Researcher: The surface this nanobody covers on a bacterial DUF6985 domain-containing protein combines a hydrophobic patch, a valine-bearing loop and a serine-rich turn, with acidic residues scattered around them.

The target sequence is: MIDPILGEIVFSSSVGWAGVYSYPFLGKDVTVPMELGGDEGEPVDPIQREAVRLYTEHKIDLSNQADDAIFAYYNERLPELRAQFGDSADTLMPVLADKSSLAQLVTPTAFFVREPVVSDDRVIGLLSNCTWDPSHGLAVKLVNEKIVEVGPQDIVL

The starting binder is: EVQLVESGGGLVQPGGSLRLSCAASGFSFRMFYMSWVRQAPGKGLEWIGRIRLKGSTDYNPSLKSLVTISRDNSKNTLYLQMNSLRAEDTATYYCARENLFFSGPQGAFDIWGQGTTVTVSS

Here is the predicted structure of the unmutated complex.
């Protein structure tokens, strides 16, 4: 179906409602799956639609803040994790001169829009793979258009 | 620690009914789709069905008339009701947590229970 805010969305039994979303990551537009969930034959929840609408209205600013948050998170964890990686540290977590170099380590994979099962908050997760944690990945969690946490992907739940 | 623990298996006569339980701990159960999967002796895995966050279900068409999946989010428990059981329903029954992050490195099911065995025999 086509939604004026969400664009073309398709339901499948394994993933629920899904579409695509484009946003700037480190100065370049990326296009990823938009993951909405939900039930067949039911519309996407109005809270989820509003979350996407508001992100889109502030896309450049929120996406730039997310890039900054990832860079801060990376540098905060850098000394401890490099020590743990030992000989692999220069591959998995190099010391970076600037945030644009994160593009070599972080690959956006999804725009997650949480169903409002727990609360009425608008929750967006910018999901990525990252070299230093391939099992748990990386997410930037936004709640009501504020970045509140960076961490493994399950923080968005 | 993230865990799924099945219970309620055992011996049942043909035509009988059985309800299996899956106790979840260590994660936000209500935020995940959950599935039941079974494996008959010497056979591959057979998906039974799933239940979504608000309780809607999908079933394997070949099993749809035999099974009902439900959840109780207040008890962190997933259920499988089976009716009119036959010898071919003899299997180990697993609950599994579905991976919500479809683009991640994990497969479709990222956490599994150890299983509970159902034997349908006279």
């Amino acid at each position: 179906m086509i939604d004026p805010i969400l664009g073309e969305i398709v339901f499948s039994s394994s993933v629920g409602w899904a579409g695509v979303y484009s946003y700037p990551f480190l100065g370049k537009d990326v296009t990823v799956p938009m993951e909405l969930g939900g039930d067949e034959g039911e519309p996407v929840d109005p809270i989820q639609r509003e979350a996407v609408r508001l992100y889109t209205e502030h896309k450049i600013d929120l996406s730039n803040q997310a890039d900054d948050a990832i860079f801060a998170y990376y540098n905060e964890r850098l000394p401890e994790l490099r020590a743990q990686f030992g000989d692999s540290a220069d591959t998995l977590m190099p010391v970076l001169a600037d945030k644009s170099s994160l593009a070599q380590l972080v690959t956006p994979t999804a725009f997650f829009v949480r169903e409002p099962v727990v609360s009425d908050d608008r929750v967006i997760g910018l999901l990525s793979n990252c070299t230093w944690d391939p099992s748990h990945g990386l997410a930037v969690k936004l709640v009501n258009e504020k970045i509140v946490e960076v961490g493994p992907q399950d923080i968005v739940l | 620690e993230v865990q799924l623990v099945e219970s309620g298996g055992g011996l049942v006569q043909p035509g009988g009914s059985l309800r299996l339980s899956c106790a979840a701990s260590g994660f936000s159960f209500r935020m995940f789709y959950m599935s039941w999967v079974r494996q008959a002796p010497g056979k591959g895995l057979e998906w039974i069905g799933r239940i979504r966050l608000k309780g809607s279900t999908d079933y394997n068409p070949s099993l749809k008339s035999l099974v009902t999946i439900s959840r109780d989010n207040s008890k962190n428990t997933l259920y499988l009701q089976m009716n009119s059981l036959r010898a071919e329903d003899t299997a180990t029954y697993y609950c599994a947590r579905e991976n919500l992050f479809f683009s991640g490195p994990q497969g479709a099911f990222d956490i599994w229970g150890q299983g509970t065995t159902v034997t349908v025999s006279s």

How do they meet?

Modeller: Computation, with no measurement, supplies every structure and binding effect here. Numbering is sequential along each chain, without an antibody scheme. The binder's CDR3 sets Phe101 into the target patch of Phe112, Leu127, Gln153, Val156 and Leu157. CDR1 lies against target Arg114, Val117, Val118 and Leu157, while CDR2 reaches target Ser13, Asp39 and Glu115.

Researcher: What does Tyr33Leu/Leu53Ile/Pro105Glu do to the binder?

Modeller: Predicted binding is reduced relative to the start. Binder Tyr33 grazed the target's serine-rich turn, Leu53 rested on target Glu115 and Val117, and binder Pro105 had no stable partner. The mutant cannot be placed reliably, so the contacts do not identify a cause.

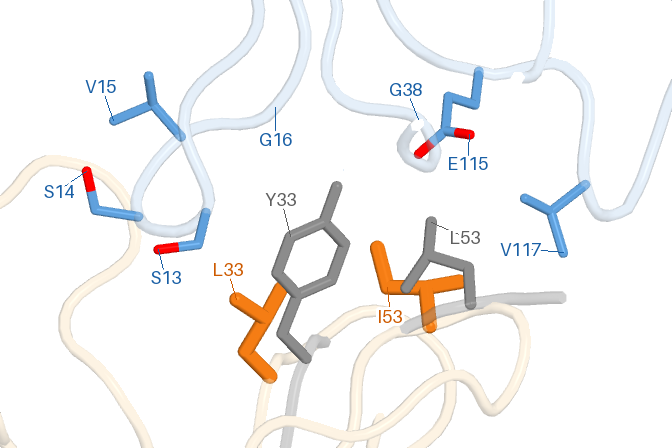
Binder substitutions Tyr33Leu/Leu53Ile appear near target Ser14, Glu115 and Val117, with old side chains gray, new ones orange and target residues blue. The close-ups each come from a single predicted structure, whose polar contacts are dashed; the text follows the consensus of the predictions, so the two can differ.

Researcher: And Phe32Leu/Arg50Lys/Leu53Met?

Modeller: The predicted effect is negative. Binder Phe32 leaned on target Leu157, and binder Arg50 hydrogen-bonded to the target's Ser13 backbone. Lysine keeps the charge but lacks arginine's hydrogen-bonding geometry, and methionine is more flexible than leucine. Either might matter, but the new arrangement is uncertain.

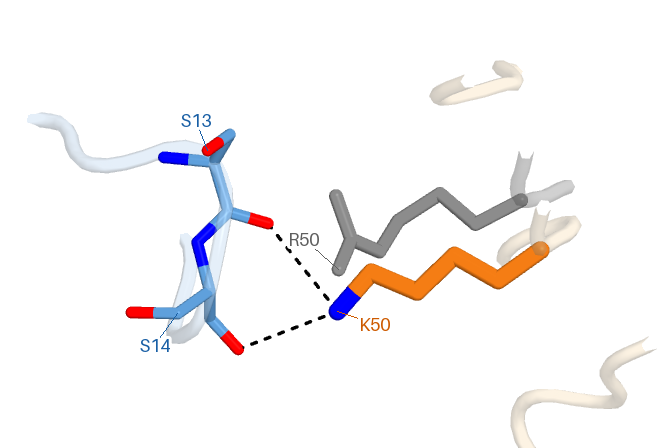
Binder Arg50Lys is shown with target Ser13 and Ser14.

Researcher: What about Arg30Lys/Tyr33Phe/Ser103Gly?

Modeller: This mutant is less likely to bind, by the model. Binder Arg30 touched target Val118, and binder Ser103 only brushed target Glu35. The substitutions shorten a basic side chain and remove hydroxyls, but without a dependable complex the loss stays unexplained.

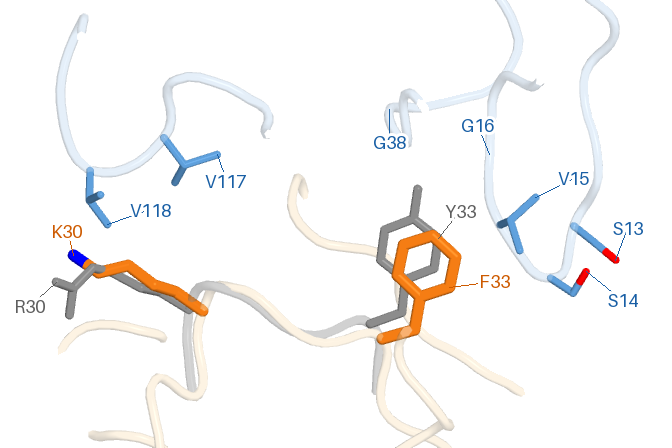
Binder Tyr33Phe and Arg30Lys appear with target Ser14, Val117 and Val118.

Researcher: How does Arg30Lys/Phe102Trp/Ser103Phe fare?

Modeller: Predicted binding is essentially unchanged, so the start remains the running best. The lysine still meets target Val118, the tryptophan turns a glancing contact into packing against target Ser14 and Val15, and the new phenylalanine only skims that valine. The added bulk brings no evident net benefit.

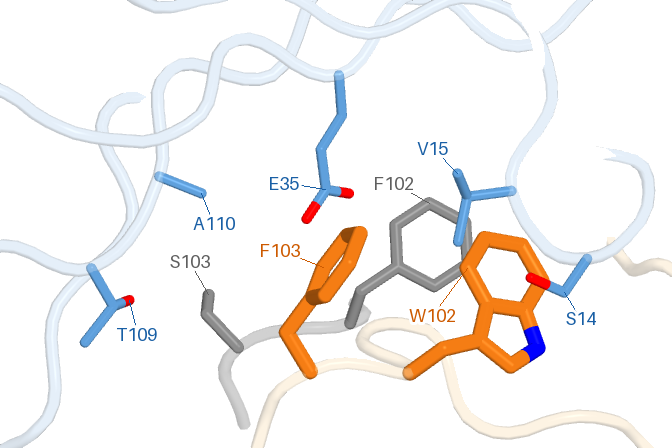
Binder Phe102Trp/Ser103Phe is drawn with target Ser14, Val15 and Glu35.

Researcher: What about Phe32Tyr alone?

Modeller: It is expected to enhance affinity, and becomes the running best. The CDR1 ring stays against target Leu157, while over in CDR3, Ser103 gains a hydrogen bond to target Glu35. The added hydroxyl has no clear partner at this stage, so its benefit may be indirect.

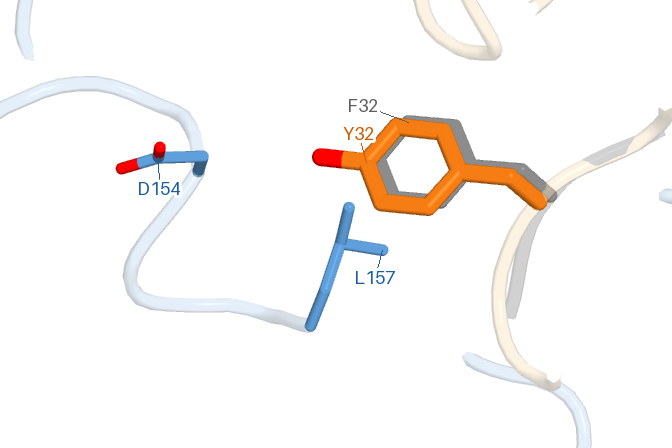
Binder Phe32Tyr appears beside target Asp154 and Leu157.

Researcher: And Leu53Tyr on that background?

Modeller: Predicted binding is sharply reduced. The CDR2 leucine fitted against target Glu115 and Val117, whereas the tyrosine mutant finds no convincing placement. This substitution alone is responsible, plausibly because the ring is too large for the space.

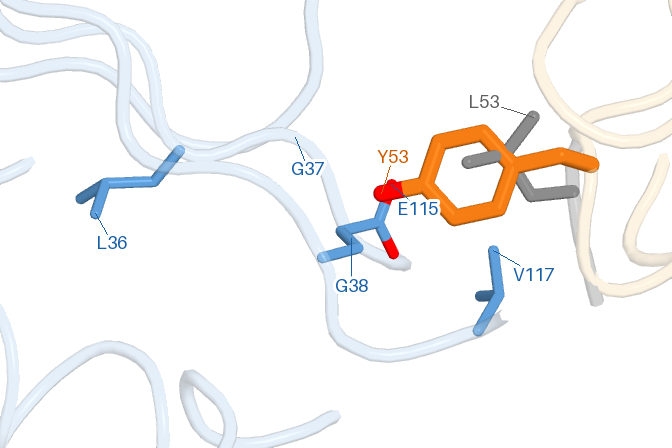
Binder Leu53Tyr is overlaid on the earlier pose, near target Gly38, Glu115 and Val117.

Researcher: What follows from Tyr33Ser/Arg50Leu/Arg52Asn/Phe102His?

Modeller: The predicted effect is strongly negative. In the running best, Arg50 contacts target Ser14, and binder Arg52 hydrogen-bonds to the target's Ser13 backbone. Shorter side chains may fail to reach that turn, though the mutant's position is unresolved and the ring replacements could contribute.

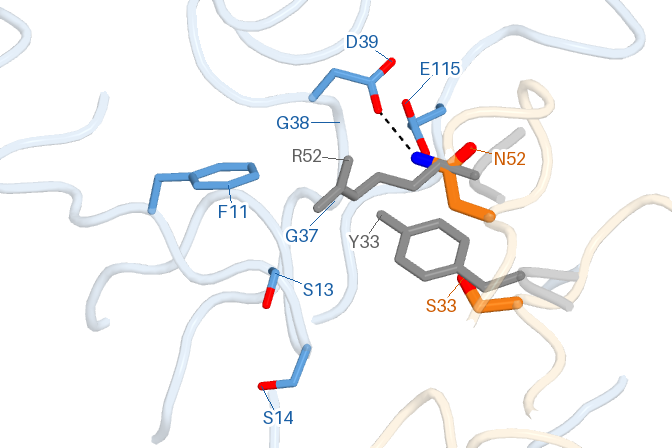
Binder Arg52Asn and Tyr33Ser are shown with target Phe11, Ser13 and Asp39.

Researcher: And Met31Tyr/Phe102Arg/Ser103Asn?

Modeller: Predicted binding is improved, and all three substitutions carry forward. Binder Tyr31 keeps methionine's contacts with target Arg114 and Val117, adds Val118 and Leu157, and hydrogen-bonds to the Val118 backbone. Binder Arg102 lies against target Val15 and forms a salt bridge with Glu35, while binder Asn103 gives up serine's bonds to that glutamate. The broader ring and new charge pair probably outweigh that loss.

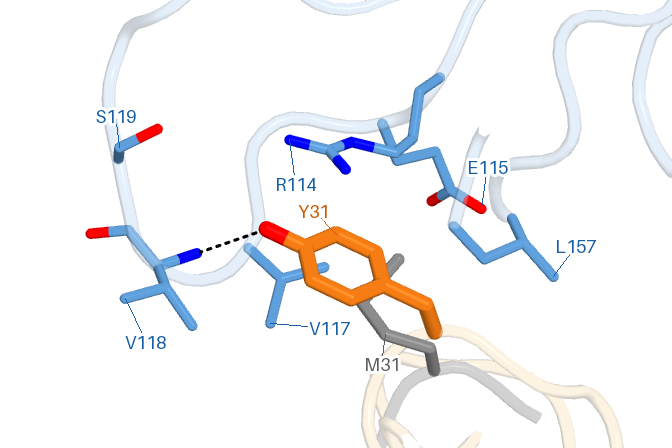
Binder Met31Tyr is drawn among target Arg114, Val117, Val118 and Leu157.

Researcher: What does Arg30Val/Leu100Pro/Arg102Tyr/Gln106Arg do?

Modeller: By the model it is more likely to bind, making it the running best. The valine preserves contact with target Val117 and Val118, and the proline meets target Leu157 where leucine met Phe112, Leu127 and Gln153. The tyrosine trades the salt bridge with target Glu35 for a hydrogen bond to the Ser14 backbone. Binder Arg106 still touches target Ser135 and adds a salt bridge with Asp154, which neutral glutamine could not make. The credit cannot be divided among them.

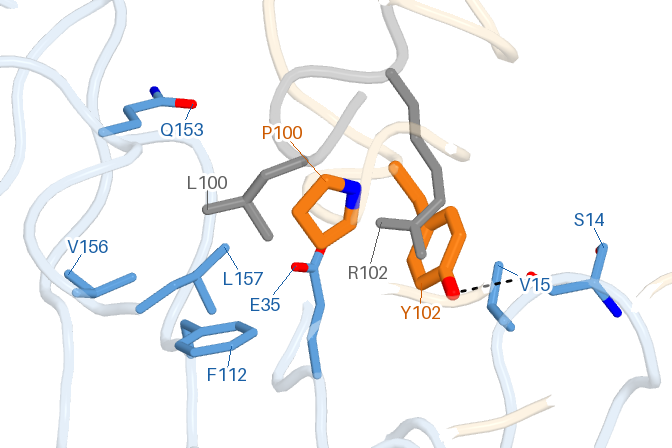
Binder Arg102Tyr and Leu100Pro appear with target Ser14, Glu35, Phe112 and Leu157.

Researcher: How about Asp58Glu/Asn99Thr/Pro105Asn?

Modeller: The predicted effect is roughly neutral, so nothing is kept. The longer glutamate gains a hydrogen bond to target Ser13, but replacing the proline removes packing against target Pro134 and Ser135. Neither Thr99 nor Asn105 of the binder finds a lasting partner. Gains and losses may cancel.

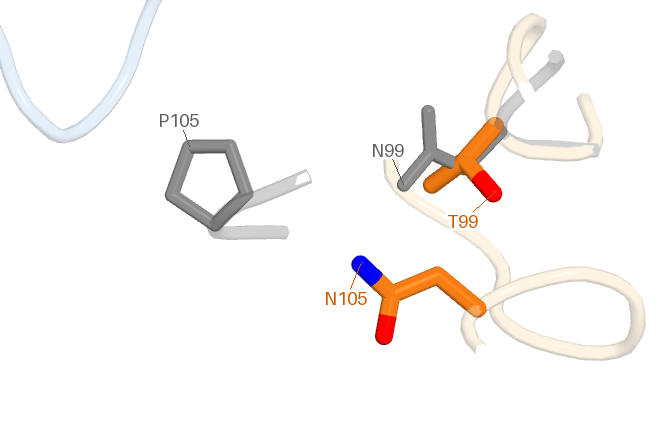
Binder Pro105Asn and Asn99Thr are shown with the old binder overlaid on the new pose.

Researcher: And Tyr32Met/Arg52Met/Phe101Leu/Arg106Ile?

Modeller: That is expected to reduce affinity greatly. Replacing the arginines removes the hydrogen bond to target Ser13 and the salt bridge with Asp154. Binder Met32 still meets target Leu157, and binder Leu101 still occupies the hydrophobic patch, perhaps less fully. The lost polar contacts are a likely cause.

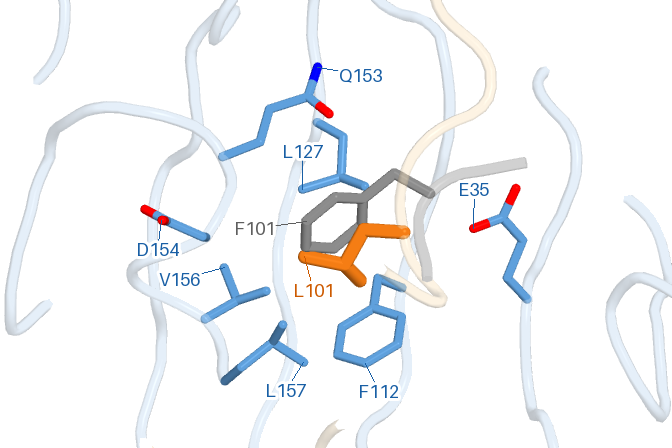
Binder Phe101Leu appears with target Phe112, Leu127, Val156 and Leu157.

Researcher: What about Tyr31Glu/Asp58Lys/Tyr102Pro/Asn103Ser?

Modeller: Predicted binding is reduced. Binder Glu31 retains only target Leu157, abandoning Arg114 and the loop valines, and binder Pro102 loses the bond to target Ser14. The lysine rests on target Ser13 and the serine bonds to target Glu35, apparently without compensating. A carboxylate is probably a poor replacement for a ring covering valines.

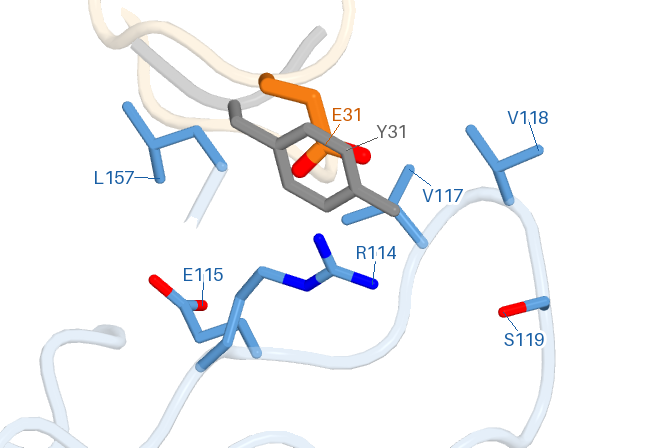
Binder Tyr31Glu is shown with target Arg114, Val117, Val118 and Leu157.

Researcher: And Val30His/Arg52Thr/Lys54Tyr/Tyr102Phe?

Modeller: The model makes this mutant far less likely to bind. The outgoing side chains supplied packing against the target's loop valines, hydrogen bonds to its Ser13 and Ser14 backbones, and a salt bridge from binder Lys54 to target Asp45. No trustworthy complex emerges, so blaming the lost charges and hydrogen-bond donors is an inference.

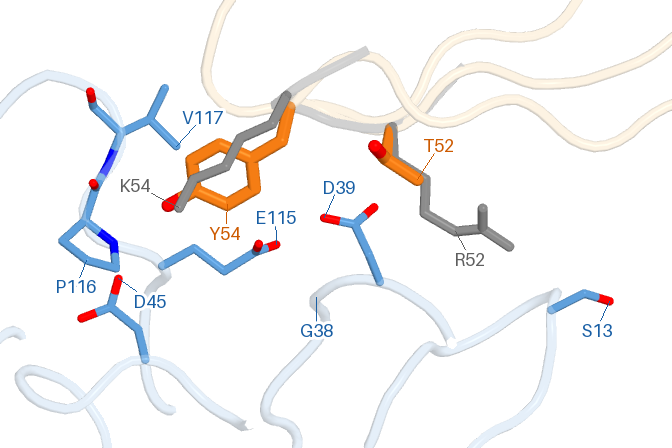
Binder Lys54Tyr and Arg52Thr are overlaid on the earlier pose, near target Ser13, Asp39 and Asp45.

Researcher: How does Tyr31Ile/Tyr33Phe/Ser56Leu fare?

Modeller: Its predicted effect is strongly negative. The isoleucine keeps target Leu157 but leaves Arg114 and the valines, the phenylalanine loses tyrosine's light contacts, and the leucine touches target Asp39 without serine's hydrogen bond. The binder shifts, and new contacts, including a salt bridge from its Arg52 to target Asp39, seem insufficient.

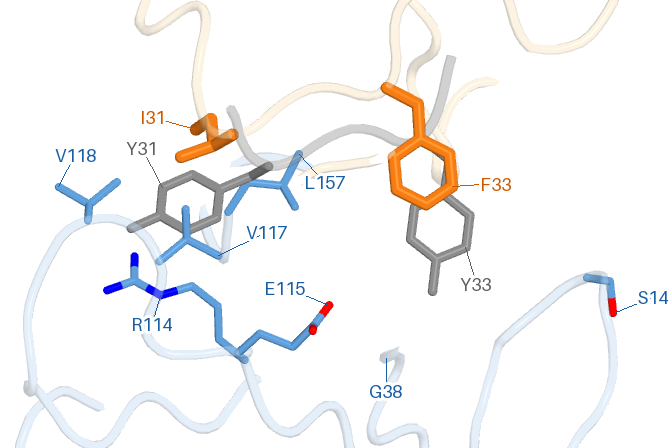
Binder Tyr31Ile/Tyr33Phe is drawn with target Ser14, Arg114, Val118 and Leu157.

Researcher: What about Ser28Gly/Leu53Glu/Phe101Tyr/Gly104Ala?

Modeller: Predicted binding is greatly reduced. Binder Glu53 puts a negative charge beside target Glu115. Binder Tyr101 leaves the hydrophobic patch for target His136, Gln153 and a hydrogen bond with Asp154, and the whole binder moves. Charge repulsion and the cost of burying a hydroxyl are plausible reasons, since the other two positions lose only faint contacts.

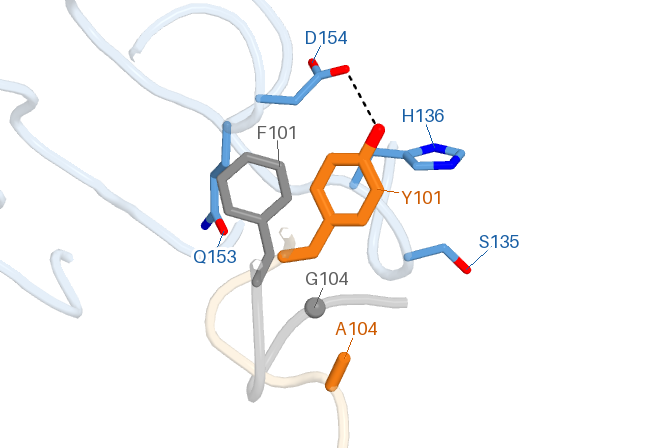
Binder Phe101Tyr/Gly104Ala appears near target His136, Gln153 and Asp154, with the old binder overlaid on the new pose.

Researcher: And Ser28Asn/Tyr31Phe/Arg52Glu/Ser56Lys?

Modeller: These are expected to reduce affinity severely. Binder Tyr31, Arg52 and Ser56 hydrogen-bonded to target Arg114, Ser13 and Asp39, respectively. Phenylalanine lacks the hydroxyl, and glutamate cannot donate hydrogen bonds as arginine does. That may explain the result, though the mutant's placement is unreliable.

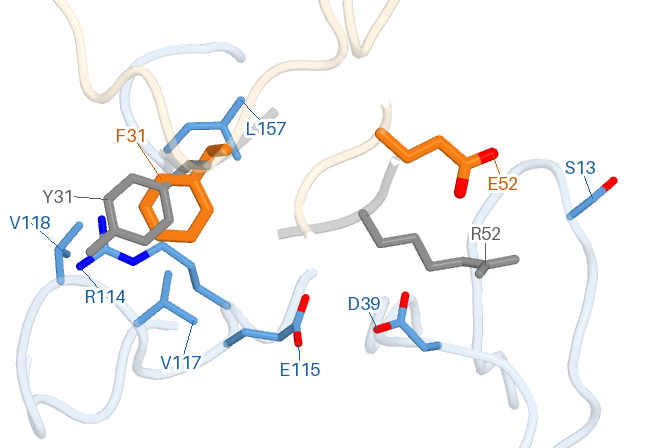
Binder Tyr31Phe/Arg52Glu is shown with target Ser13, Asp39 and Arg114.

Researcher: What does Asn99Thr/Pro105Asn/Gly107Pro do?

Modeller: Predicted binding is greatly improved, and this becomes the running best. Binder Thr99 gains contact with target Leu157. Binder Asn105 exchanges proline's packing against target Pro134 and Ser135 for a hydrogen bond to Asn129, and binder Asn103 now bonds to the target's Ser135 backbone. The new proline, like the glycine, has no stable target contact, but may stiffen CDR3 in a useful shape. Asn99Thr/Pro105Asn was neutral alongside Asp58Glu, which points toward the proline without isolating it.

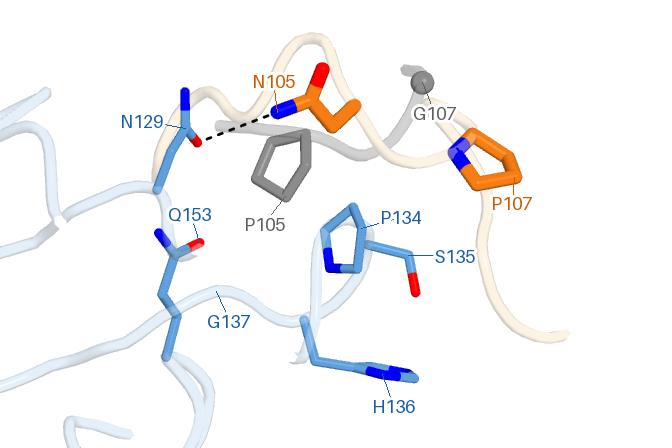
Binder Pro105Asn/Gly107Pro appears with target Asn129, Pro134 and Ser135.

Researcher: Which design is best overall?

Modeller: That mutant, with predicted binding far better than at the start. It carries Arg30Val/Met31Tyr/Phe32Tyr in CDR1 and Asn99Thr/Leu100Pro/Phe102Tyr/Ser103Asn/Pro105Asn/Gln106Arg/Gly107Pro in CDR3. In its confidently modelled interface, binder Tyr32, Arg97 and Arg106 all engage target Asp154, although binder Asp110 leaves a like charge nearby.

Its sequence is: EVQLVESGGGLVQPGGSLRLSCAASGFSFVYYYMSWVRQAPGKGLEWIGRIRLKGSTDYNPSLKSLVTISRDNSKNTLYLQMNSLRAEDTATYYCARETPFYNGNRPAFDIWGQGTTVTVSS

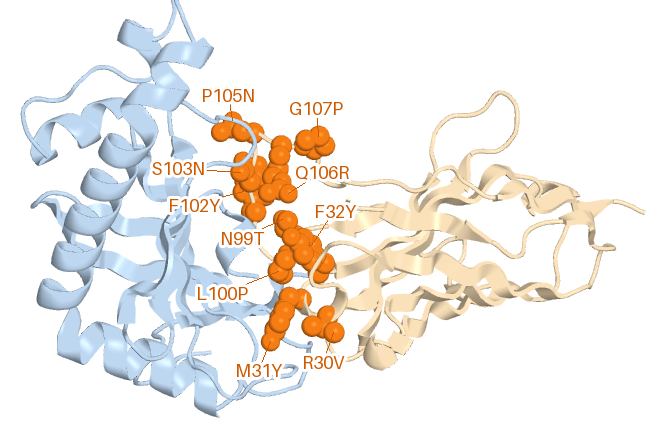
The whole final complex shows the target in pale blue and the binder in pale orange, with side chains that differ from the start as orange spheres.

Researcher: What does this target want from a binder?

Modeller: The predictions favor a nonpolar ring, binder Phe101, in the hydrophobic patch, and tyrosines at binder positions 31 and 32, which combine packing with hydrogen bonds. In CDR2 they favor leucine at 53, arginines at 50 and 52 for the target's Ser13 backbone, and Lys54 and Ser56 facing target Asp45 and Asp39. In CDR3 they favor positive charge near target Asp154, asparagines at binder positions 103 and 105, and prolines that may shape the loop, while position 102 tolerates several large side chains.

They disfavor an aromatic ring or acid at binder position 53, a hydroxyl on Phe101, and replacing Tyr31, Tyr33, Arg52 or Ser56. Only Phe32Tyr and Leu53Tyr stand as single substitutions, so the other preferences are inferred from combinations and modelled contacts.